Biochemist: The target is a tail assembly chaperone, possibly just one domain of it: MSTPHRITSASDPKNKVAIEFTSEDENGVESVHTFTVRKWHYRSKAVVRAAQKWIKEQKALVGKPEDEGGREDPPTELELMVYSIRQLVGNEMADLVDDLSIGEQFEIWQTWNGNAPVTEGES

The starting binder is a nanobody, numbered sequentially along its chain: QVKLEESGGGLVQAGGSLRLSCAASGRTSRINSMGWFRQTPGKERELVAAIALSSGRTHYADSVKGRFTISRDNAKSTVYLQMNSLKPEDTAVYYCAAKRRGENRLYWGPGTQVTVSS

The predicted pose of the binder on its target:
Amino acid sequence: MSTPHRITSASDPKNKVAIEFTSEDENGVESVHTFTVRKWHYRSKAVVRAAQKWIKEQKALVGKPEDEGGREDPPTELELMVYSIRQLVGNEMADLVDDLSIGEQFEIWQTWNGNAPVTEGES
Amino acid sequence: QVKLEESGGGLVQAGGSLRLSCAASGRTSRINSMGWFRQTPGKERELVAAIALSSGRTHYADSVKGRFTISRDNAKSTVYLQMNSLKPEDTAVYYCAAKRRGENRLYWGPGTQVTVSS
Repeated sequence: MSTPHRITSASDPKNKVAIEFTSEDENGVESVHTFTVRKWHYRSKAVVRAAQKWIKEQKALVGKPEDEGGREDPPTELELMVYSIRQLVGNEMADLVDDLSIGEQFEIWQTWNGNAPVTEGES
Repeated sequence: QVKLEESGGGLVQAGGSLRLSCAASGRTSRINSMGWFRQTPGKERELVAAIALSSGRTHYADSVKGRFTISRDNAKSTVYLQMNSLKPEDTAVYYCAAKRRGENRLYWGPGTQVTVSS
């Protein structure tokens, strides 16, 4: 057998998603941004492990004083998404996404995690 | 810290209406978005509606489009959810959420129960 059947790797381009969004500055000027990541369920083992560690660290801050970085609630999926963009894409893209509204962040999350189409004409 | 206080929940018959309010206090100057999530037992919180406070751009879950309207009063740091044509499926705890610019986190209210009887 000269070419065994190859199972599609997690890094294969078809296991990636390109996400496009618009930011607005204080004057209403829009800019278009795009980034590409592996679909949420195809993240590498190292990425998943880093995310799990980050979640544990944030949960450990629940109930601690605010001046020590404390928080009242565990982290959300949207917070995890922004953290993950920072690790996988970079600080500039993460800051842009972090500046979006809750609704826009949720649309990115749904697209990345594959739960619902964001582009169906409902916005 | 940001503190959120919800009001307006309760029991209503199917086809009825409720108006939820959520007032933000504390460090409100950098809040750039607010919204409403809902949760039923055994399920994760789902987005119901959100509004960008600067632009007024809104987002709605498909299940509530045309029935619910989110609005804002920026002077009071308050958002409202007008819920019309309520269905038993809308029964849930409704949570207000707020996002501050520059912070990678959401702030949550304690939640208010909405019960829609048939």

How does it sit?

Structural biologist: Every structure and binding change here comes from a computer model, not a measurement. The binder's Ser33, Phe37, Ala50 and Leu106 gather around target Ile102, in a helix. Its CDR3 reaches the target's acidic Glu79, Asp98 and Asp99, while CDR2 lies by target Gly103 and Glu104. Each variant is compared with the reference, the best design so far.

Biochemist: Binder Asn32, in CDR1, hydrogen-bonds to the backbone of target Asp99. What's the binding outcome of N32Q?

Structural biologist: A large predicted reduction. Glutamine keeps that bond and reaches target Leu100 and Ser101, but binder Arg101 stops packing on Asp99. The longer side chain may fit poorly, though the contacts don't explain so large a drop.

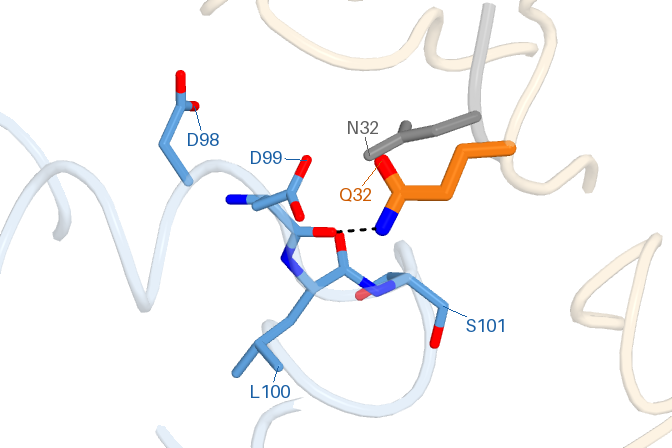
N32Q beside target Asp98 to Ser101, with the old side chain gray, the new one orange and target residues blue. These views use one predicted model apiece and draw its polar contacts as dashes; the text goes by what most predictions agree on, which may be fewer bonds.

Biochemist: N32Y replaces the same backbone-binding asparagine. If I drop it from the panel, do I miss a better binder?

Structural biologist: No, predicted binding declines. Tyrosine packs on target Asp99 and bonds to the backbone of Asp98 and Leu100 instead. Both longer residues make new contacts yet fare worse, suggesting limited room.

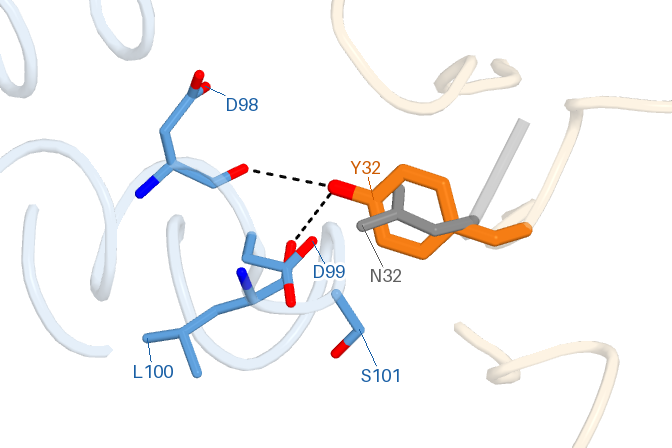
N32Y with target Asp98, Asp99, Leu100 and Ser101.

Biochemist: Binder Arg57, in CDR2, forms salt bridges with target Glu30 and Glu104. Predict the consequence of R57Y for engagement.

Structural biologist: Probably stronger engagement, and this becomes the reference. Tyrosine packs on target Gly103 and Glu104 and hydrogen-bonds to Glu107. Exposed salt bridges often contribute little, so a flexible arginine may have been a poor bargain here.

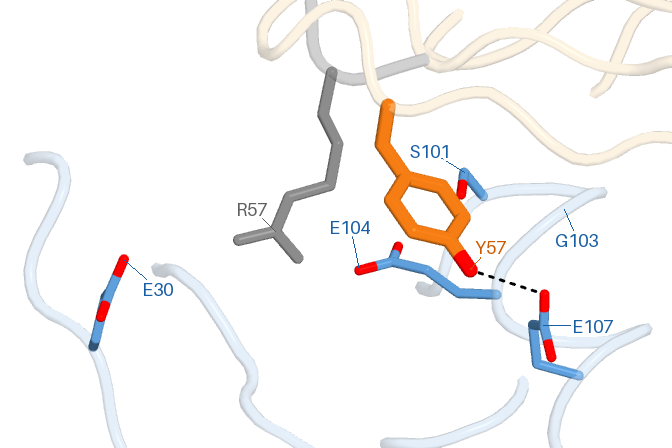
R57Y with target Glu30, Gly103, Glu104 and Glu107.

Biochemist: Binder Ala97, at the base of CDR3, only grazes target Ile102. How's binding affected by A97W?

Structural biologist: Very negatively, in the prediction. The model finds no reliable arrangement for the complex. Tryptophan probably needs far more room than this position offers.

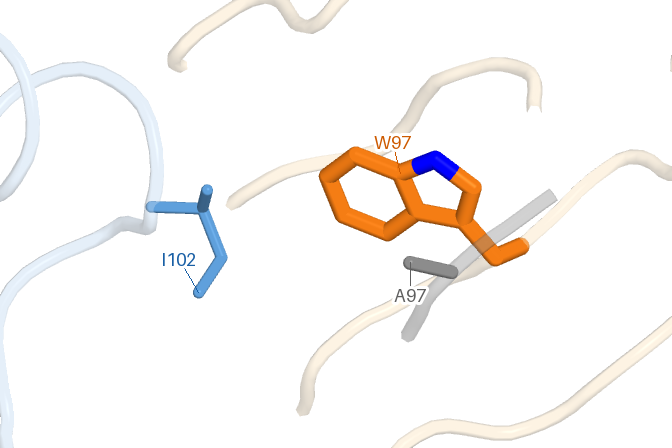
A97W near target Ile102.

Biochemist: Y57R reverts the binder tyrosine lying on target Gly103, Glu104 and Glu107. With it, K99Q replaces a CDR3 lysine that packs on target Ile102 and binds Asp98 by salt bridge and backbone hydrogen bond. Would the pair compromise the hold?

Structural biologist: Yes, likely. The binder shifts, Arg57 pairs with target Glu104, and Gln99 trades Asp98 for the stretch from Leu100 to Ile102. Losing the lysine's charge may hurt, but the reversion alone could explain the decline.

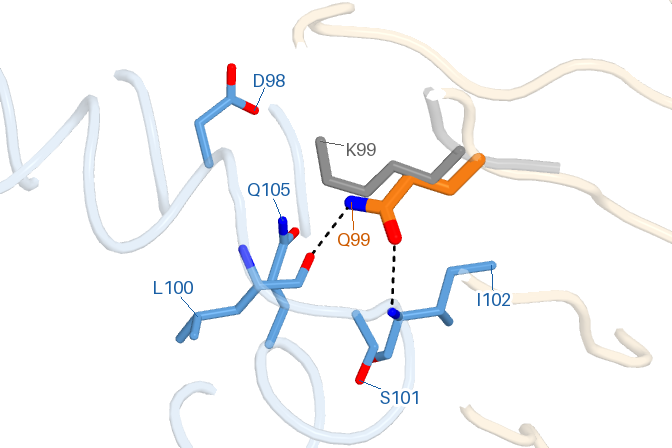
K99Q with target Asp98, Leu100, Ser101, Ile102 and Gln105.

Biochemist: Binder Met34, in CDR1, has only a glancing contact with target Ile102. What comes of M34L?

Structural biologist: No meaningful shift in predicted binding. Leucine is just as marginal a contact, so this conservative swap probably matters little to the interface. The reference keeps methionine.

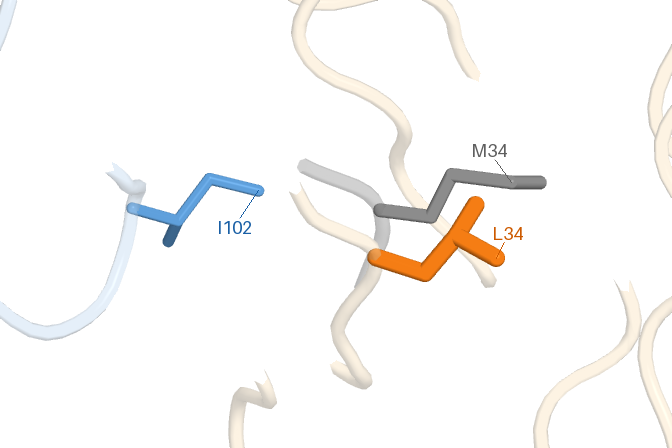
M34L near target Ile102.

Biochemist: Binder Ser33 sits against target Ser101 and Ile102, bonding to the latter's backbone, and binder Asn104 rests on target Asp98. Would skipping S33Y with N104D mean missing a better binder?

Structural biologist: No, predicted binding falls steeply, with no dependable placement. Tyrosine could crowd a close backbone contact, and aspartate brings negative charge to an acidic patch. Either could be responsible.

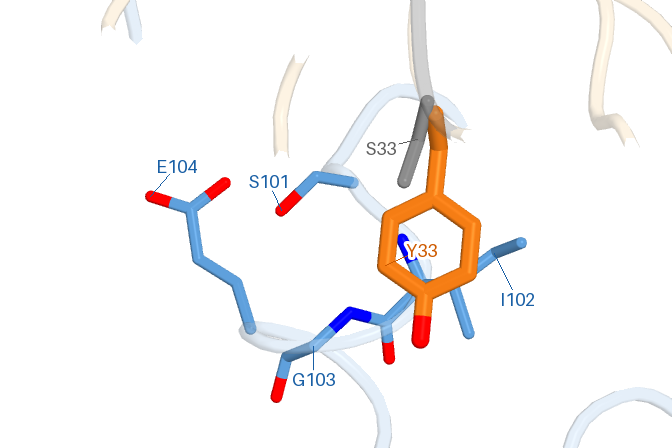
S33Y laid onto the reference's pose, with target Ser101, Ile102, Gly103 and Glu104.

Biochemist: Binder Gly102, in CDR3, just brushes target Asp99. What do you predict for G102R?

Structural biologist: Probably stronger engagement, so it joins R57Y in the reference. Arginine forms a salt bridge with target Asp99, binder Asn104 moves from target Asp98 to Glu79, and binder Gln1 reaches target Glu66. Positive charge plausibly suits this acidic surface, though the loop's adjustment may also contribute.

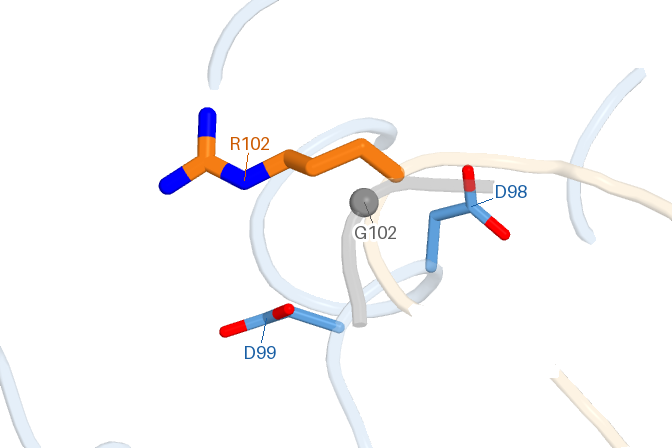
G102R with target Asp98 and Asp99.

Biochemist: Next door, binder Arg101 also forms a salt bridge with target Asp99. How is binding affected by R101F?

Structural biologist: Negatively, the model says. Phenylalanine packs on Asp99 but cannot complement its charge. The hydrogen bonds from binder Asn104 and Leu106 to target Glu79 also disappear, so the arginine may help position the loop.

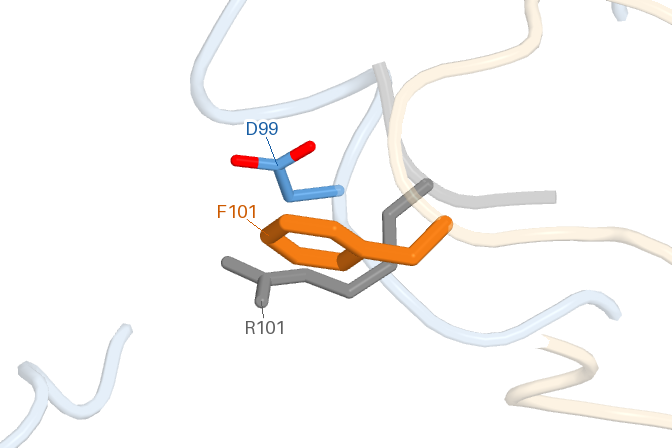
R101F with target Asp99.

Biochemist: Binder Asn32 still bonds to target Asp99's backbone. Binder Leu106, in CDR3, packs on target Thr76 and Ile102, and its backbone bonds to Glu79. Would N32S with L106M loosen the hold?

Structural biologist: Unlikely; it probably stays the same, and neither is kept. Methionine reproduces leucine's contacts, while serine makes no lasting ones, and binder Arg102 loses its salt bridge. Unless the mutations offset each other, Asn32's bond seems dispensable.

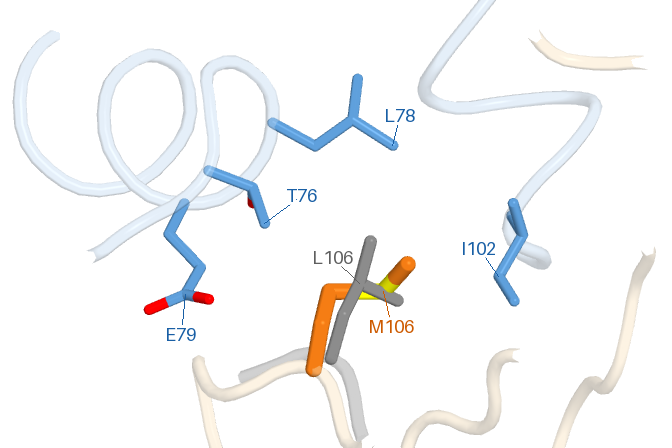
L106M with target Thr76, Leu78, Glu79 and Ile102.

Biochemist: Binder Ala52, in CDR2, skims target Ser101. Binder Asn104 now packs on target Glu79 and Val82 and bonds to Glu79's backbone. What's the outcome of A52Y with N104Y?

Structural biologist: A large predicted reduction, with no trustworthy docking. Each puts a big ring in place of a compact residue, so crowding is plausible, but I can't say at which site.

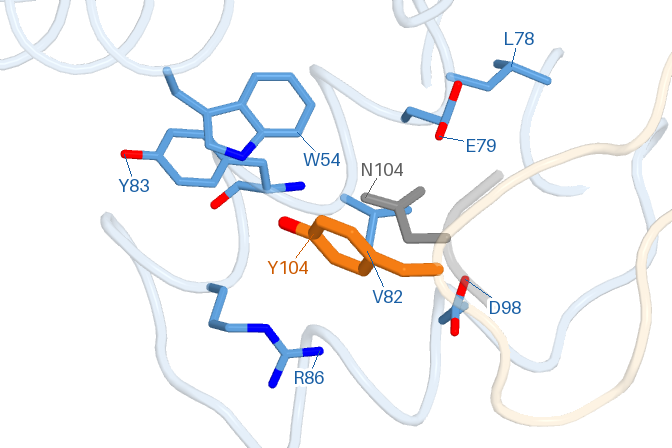
N104Y with target Leu78, Glu79, Val82, Tyr83 and Asp98.

Biochemist: A50M changes a CDR2 alanine packed on target Ile102, and N104R changes that same asparagine against Glu79 and Val82. Would dropping this pair cost me a better binder?

Structural biologist: No, predicted binding is far weaker, and the model can't settle on a complex. Arginine's charge should suit the acidic neighbors, but both replacements add length, and either might not fit.

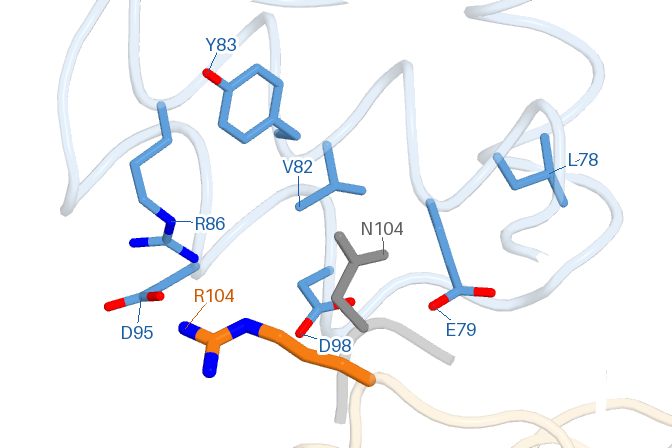
N104R with target Glu79, Val82, Arg86, Asp95 and Asp98.

Biochemist: Back to binder Ser33, against target Ser101 and bonded to Ile102's backbone. Predict the consequence of S33M alone.

Structural biologist: Probably much weaker engagement, with no credible binding arrangement. Methionine is longer and lacks the hydroxyl. As the tyrosine-containing variant also suggests, this spot seems to need something small and polar.

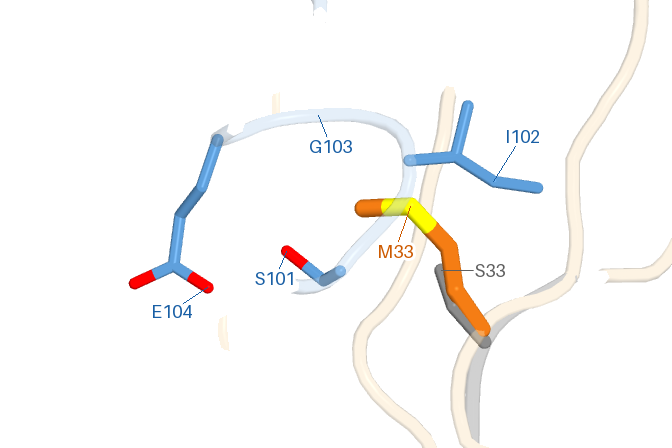
S33M laid onto the reference's pose, with target Ser101, Ile102, Gly103 and Glu104.

Biochemist: And binder Ala50, packed on target Ile102: how's binding affected by A50M alone?

Structural biologist: Very negatively, as modelled, again without a reliable placement. Alanine probably leaves just the space Ile102 needs. This mutation suffices to explain the earlier pair's result, leaving N104R's own effect unknown.

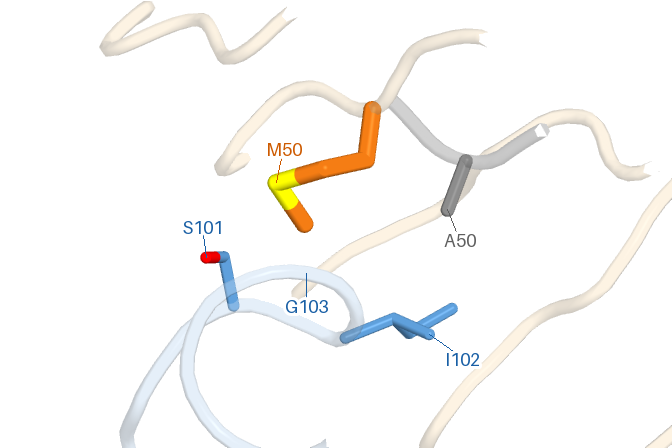
A50M with target Ser101, Ile102 and Gly103.

Biochemist: Binder Tyr57 packs on target Glu104 and bonds to Glu107. Binder Arg105, in CDR3, bonds to target Gly70's backbone and lies against Arg71 despite their like charges. Would Y57V with R105G compromise the hold?

Structural biologist: Yes, likely. The binder repositions, valine makes no steady contact, glycine only grazes target Asp98, and binder His59 leaves target Phe106 and Glu107. Any relief from repulsion seems outweighed by lost contacts or a floppier loop, though the mutations can't be separated.

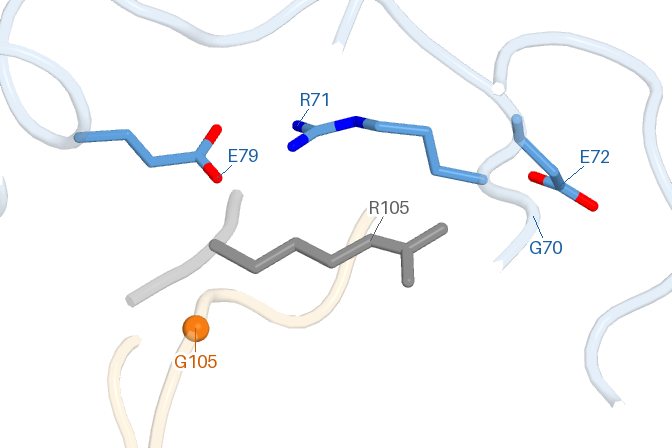
R105G with target Gly70, Arg71, Glu72 and Glu79.

Biochemist: What about Y57S alone, replacing that tyrosine on target Glu104 and Glu107?

Structural biologist: No meaningful predicted shift, and tyrosine stays. Serine has no persistent target contact, so the ring seems unnecessary, and the earlier gain may have come largely from removing arginine. It also casts suspicion on R105G in the previous pair, although valine isn't serine.

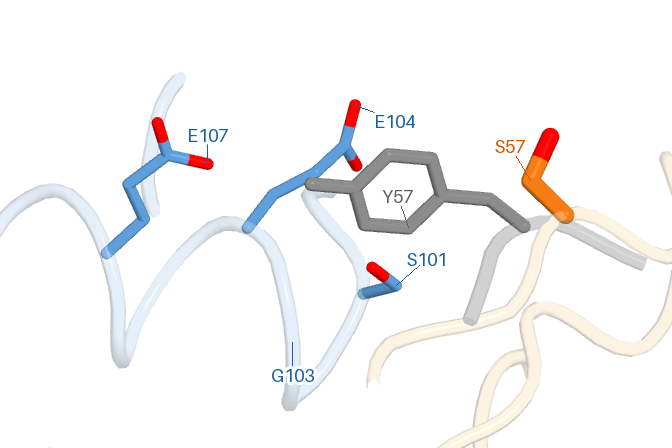
Y57S with target Ser101, Gly103, Glu104 and Glu107.

Biochemist: Binder Lys99 pairs with target Asp98, bonds to its backbone and packs on Ile102 and Gln105. I'm tempted to drop K99Y. Would I miss a better binder?

Structural biologist: No, drop it; predicted binding declines sharply, and no convincing complex emerges. Lysine offers a slim nonpolar stem for Ile102 and a charged tip for Asp98, a combination tyrosine probably can't replace.

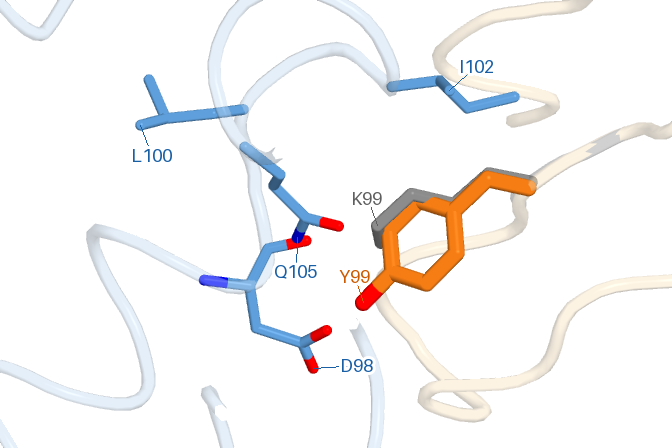
K99Y laid onto the reference's pose, with target Asp98, Leu100, Ile102 and Gln105.

Biochemist: Binder Glu103, in CDR3, scarcely touches target Asp98. Binder Leu106 packs on target Thr76 and Ile102, its backbone bonded to Glu79. What do you predict for E103L with L106F?

Structural biologist: Probably stronger engagement, making this the reference. Phenylalanine keeps those contacts and adds packing on target Leu78 and Glu79. Leu103 only brushes target Glu66 and Asp98, but removes a negative charge near both. Fuller packing, less repulsion or both could explain the gain, which comes despite binder Arg102 losing its salt bridge.

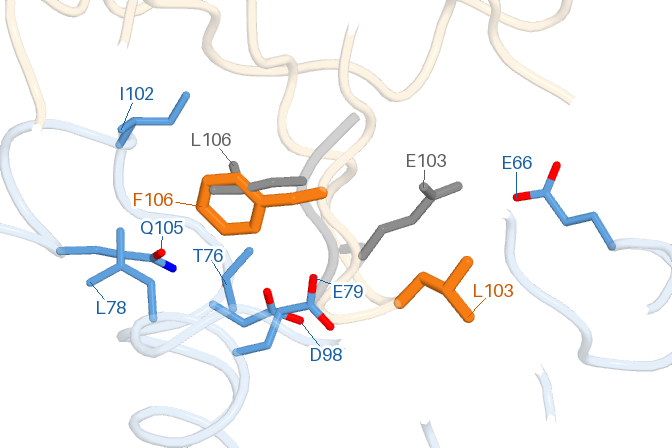
L106F and E103L with target Glu66, Thr76, Leu78, Glu79, Asp98 and Ile102.

Biochemist: Which design is best overall?

Structural biologist: That one, carrying R57Y, G102R, E103L and L106F. Its interface is confidently modelled, and it is predicted to bind far better than the start: QVKLEESGGGLVQAGGSLRLSCAASGRTSRINSMGWFRQTPGKERELVAAIALSSGYTHYADSVKGRFTISRDNAKSTVYLQMNSLKPEDTAVYYCAAKRRRLNRFYWGPGTQVTVSS

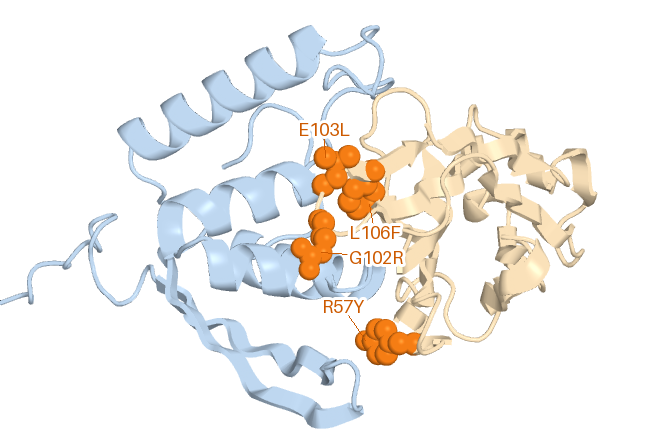
The whole final complex, with the target pale blue, the binder pale orange and side chains that differ from the start as orange spheres.

Biochemist: So what does this target want from a binder?

Structural biologist: The predictions favor a snug seat for target Ile102, with small, polar Ser33 and tiny Ala50 on the binder, alongside Phe37. Binder position 106 suits a hydrophobic residue, and the best design has phenylalanine there, reaching target Leu78.

Facing target Asp98 and Asp99, they favor a positive CDR3: Lys99, Arg101 and Arg102, although Arg102's salt bridge doesn't persist. An uncharged residue at binder 103 may help too. Binder Asn104 and Arg105 are worth keeping for their contacts with target Glu79 and Gly70, though neither is changed alone. At binder 57, tyrosine or serine looks preferable to arginine.

They disfavor extra bulk at binder positions 32, 33, 50 and 97, and aromatic rings in place of Lys99 or Arg101. Around target Ile102, the binder's small residues are best left small.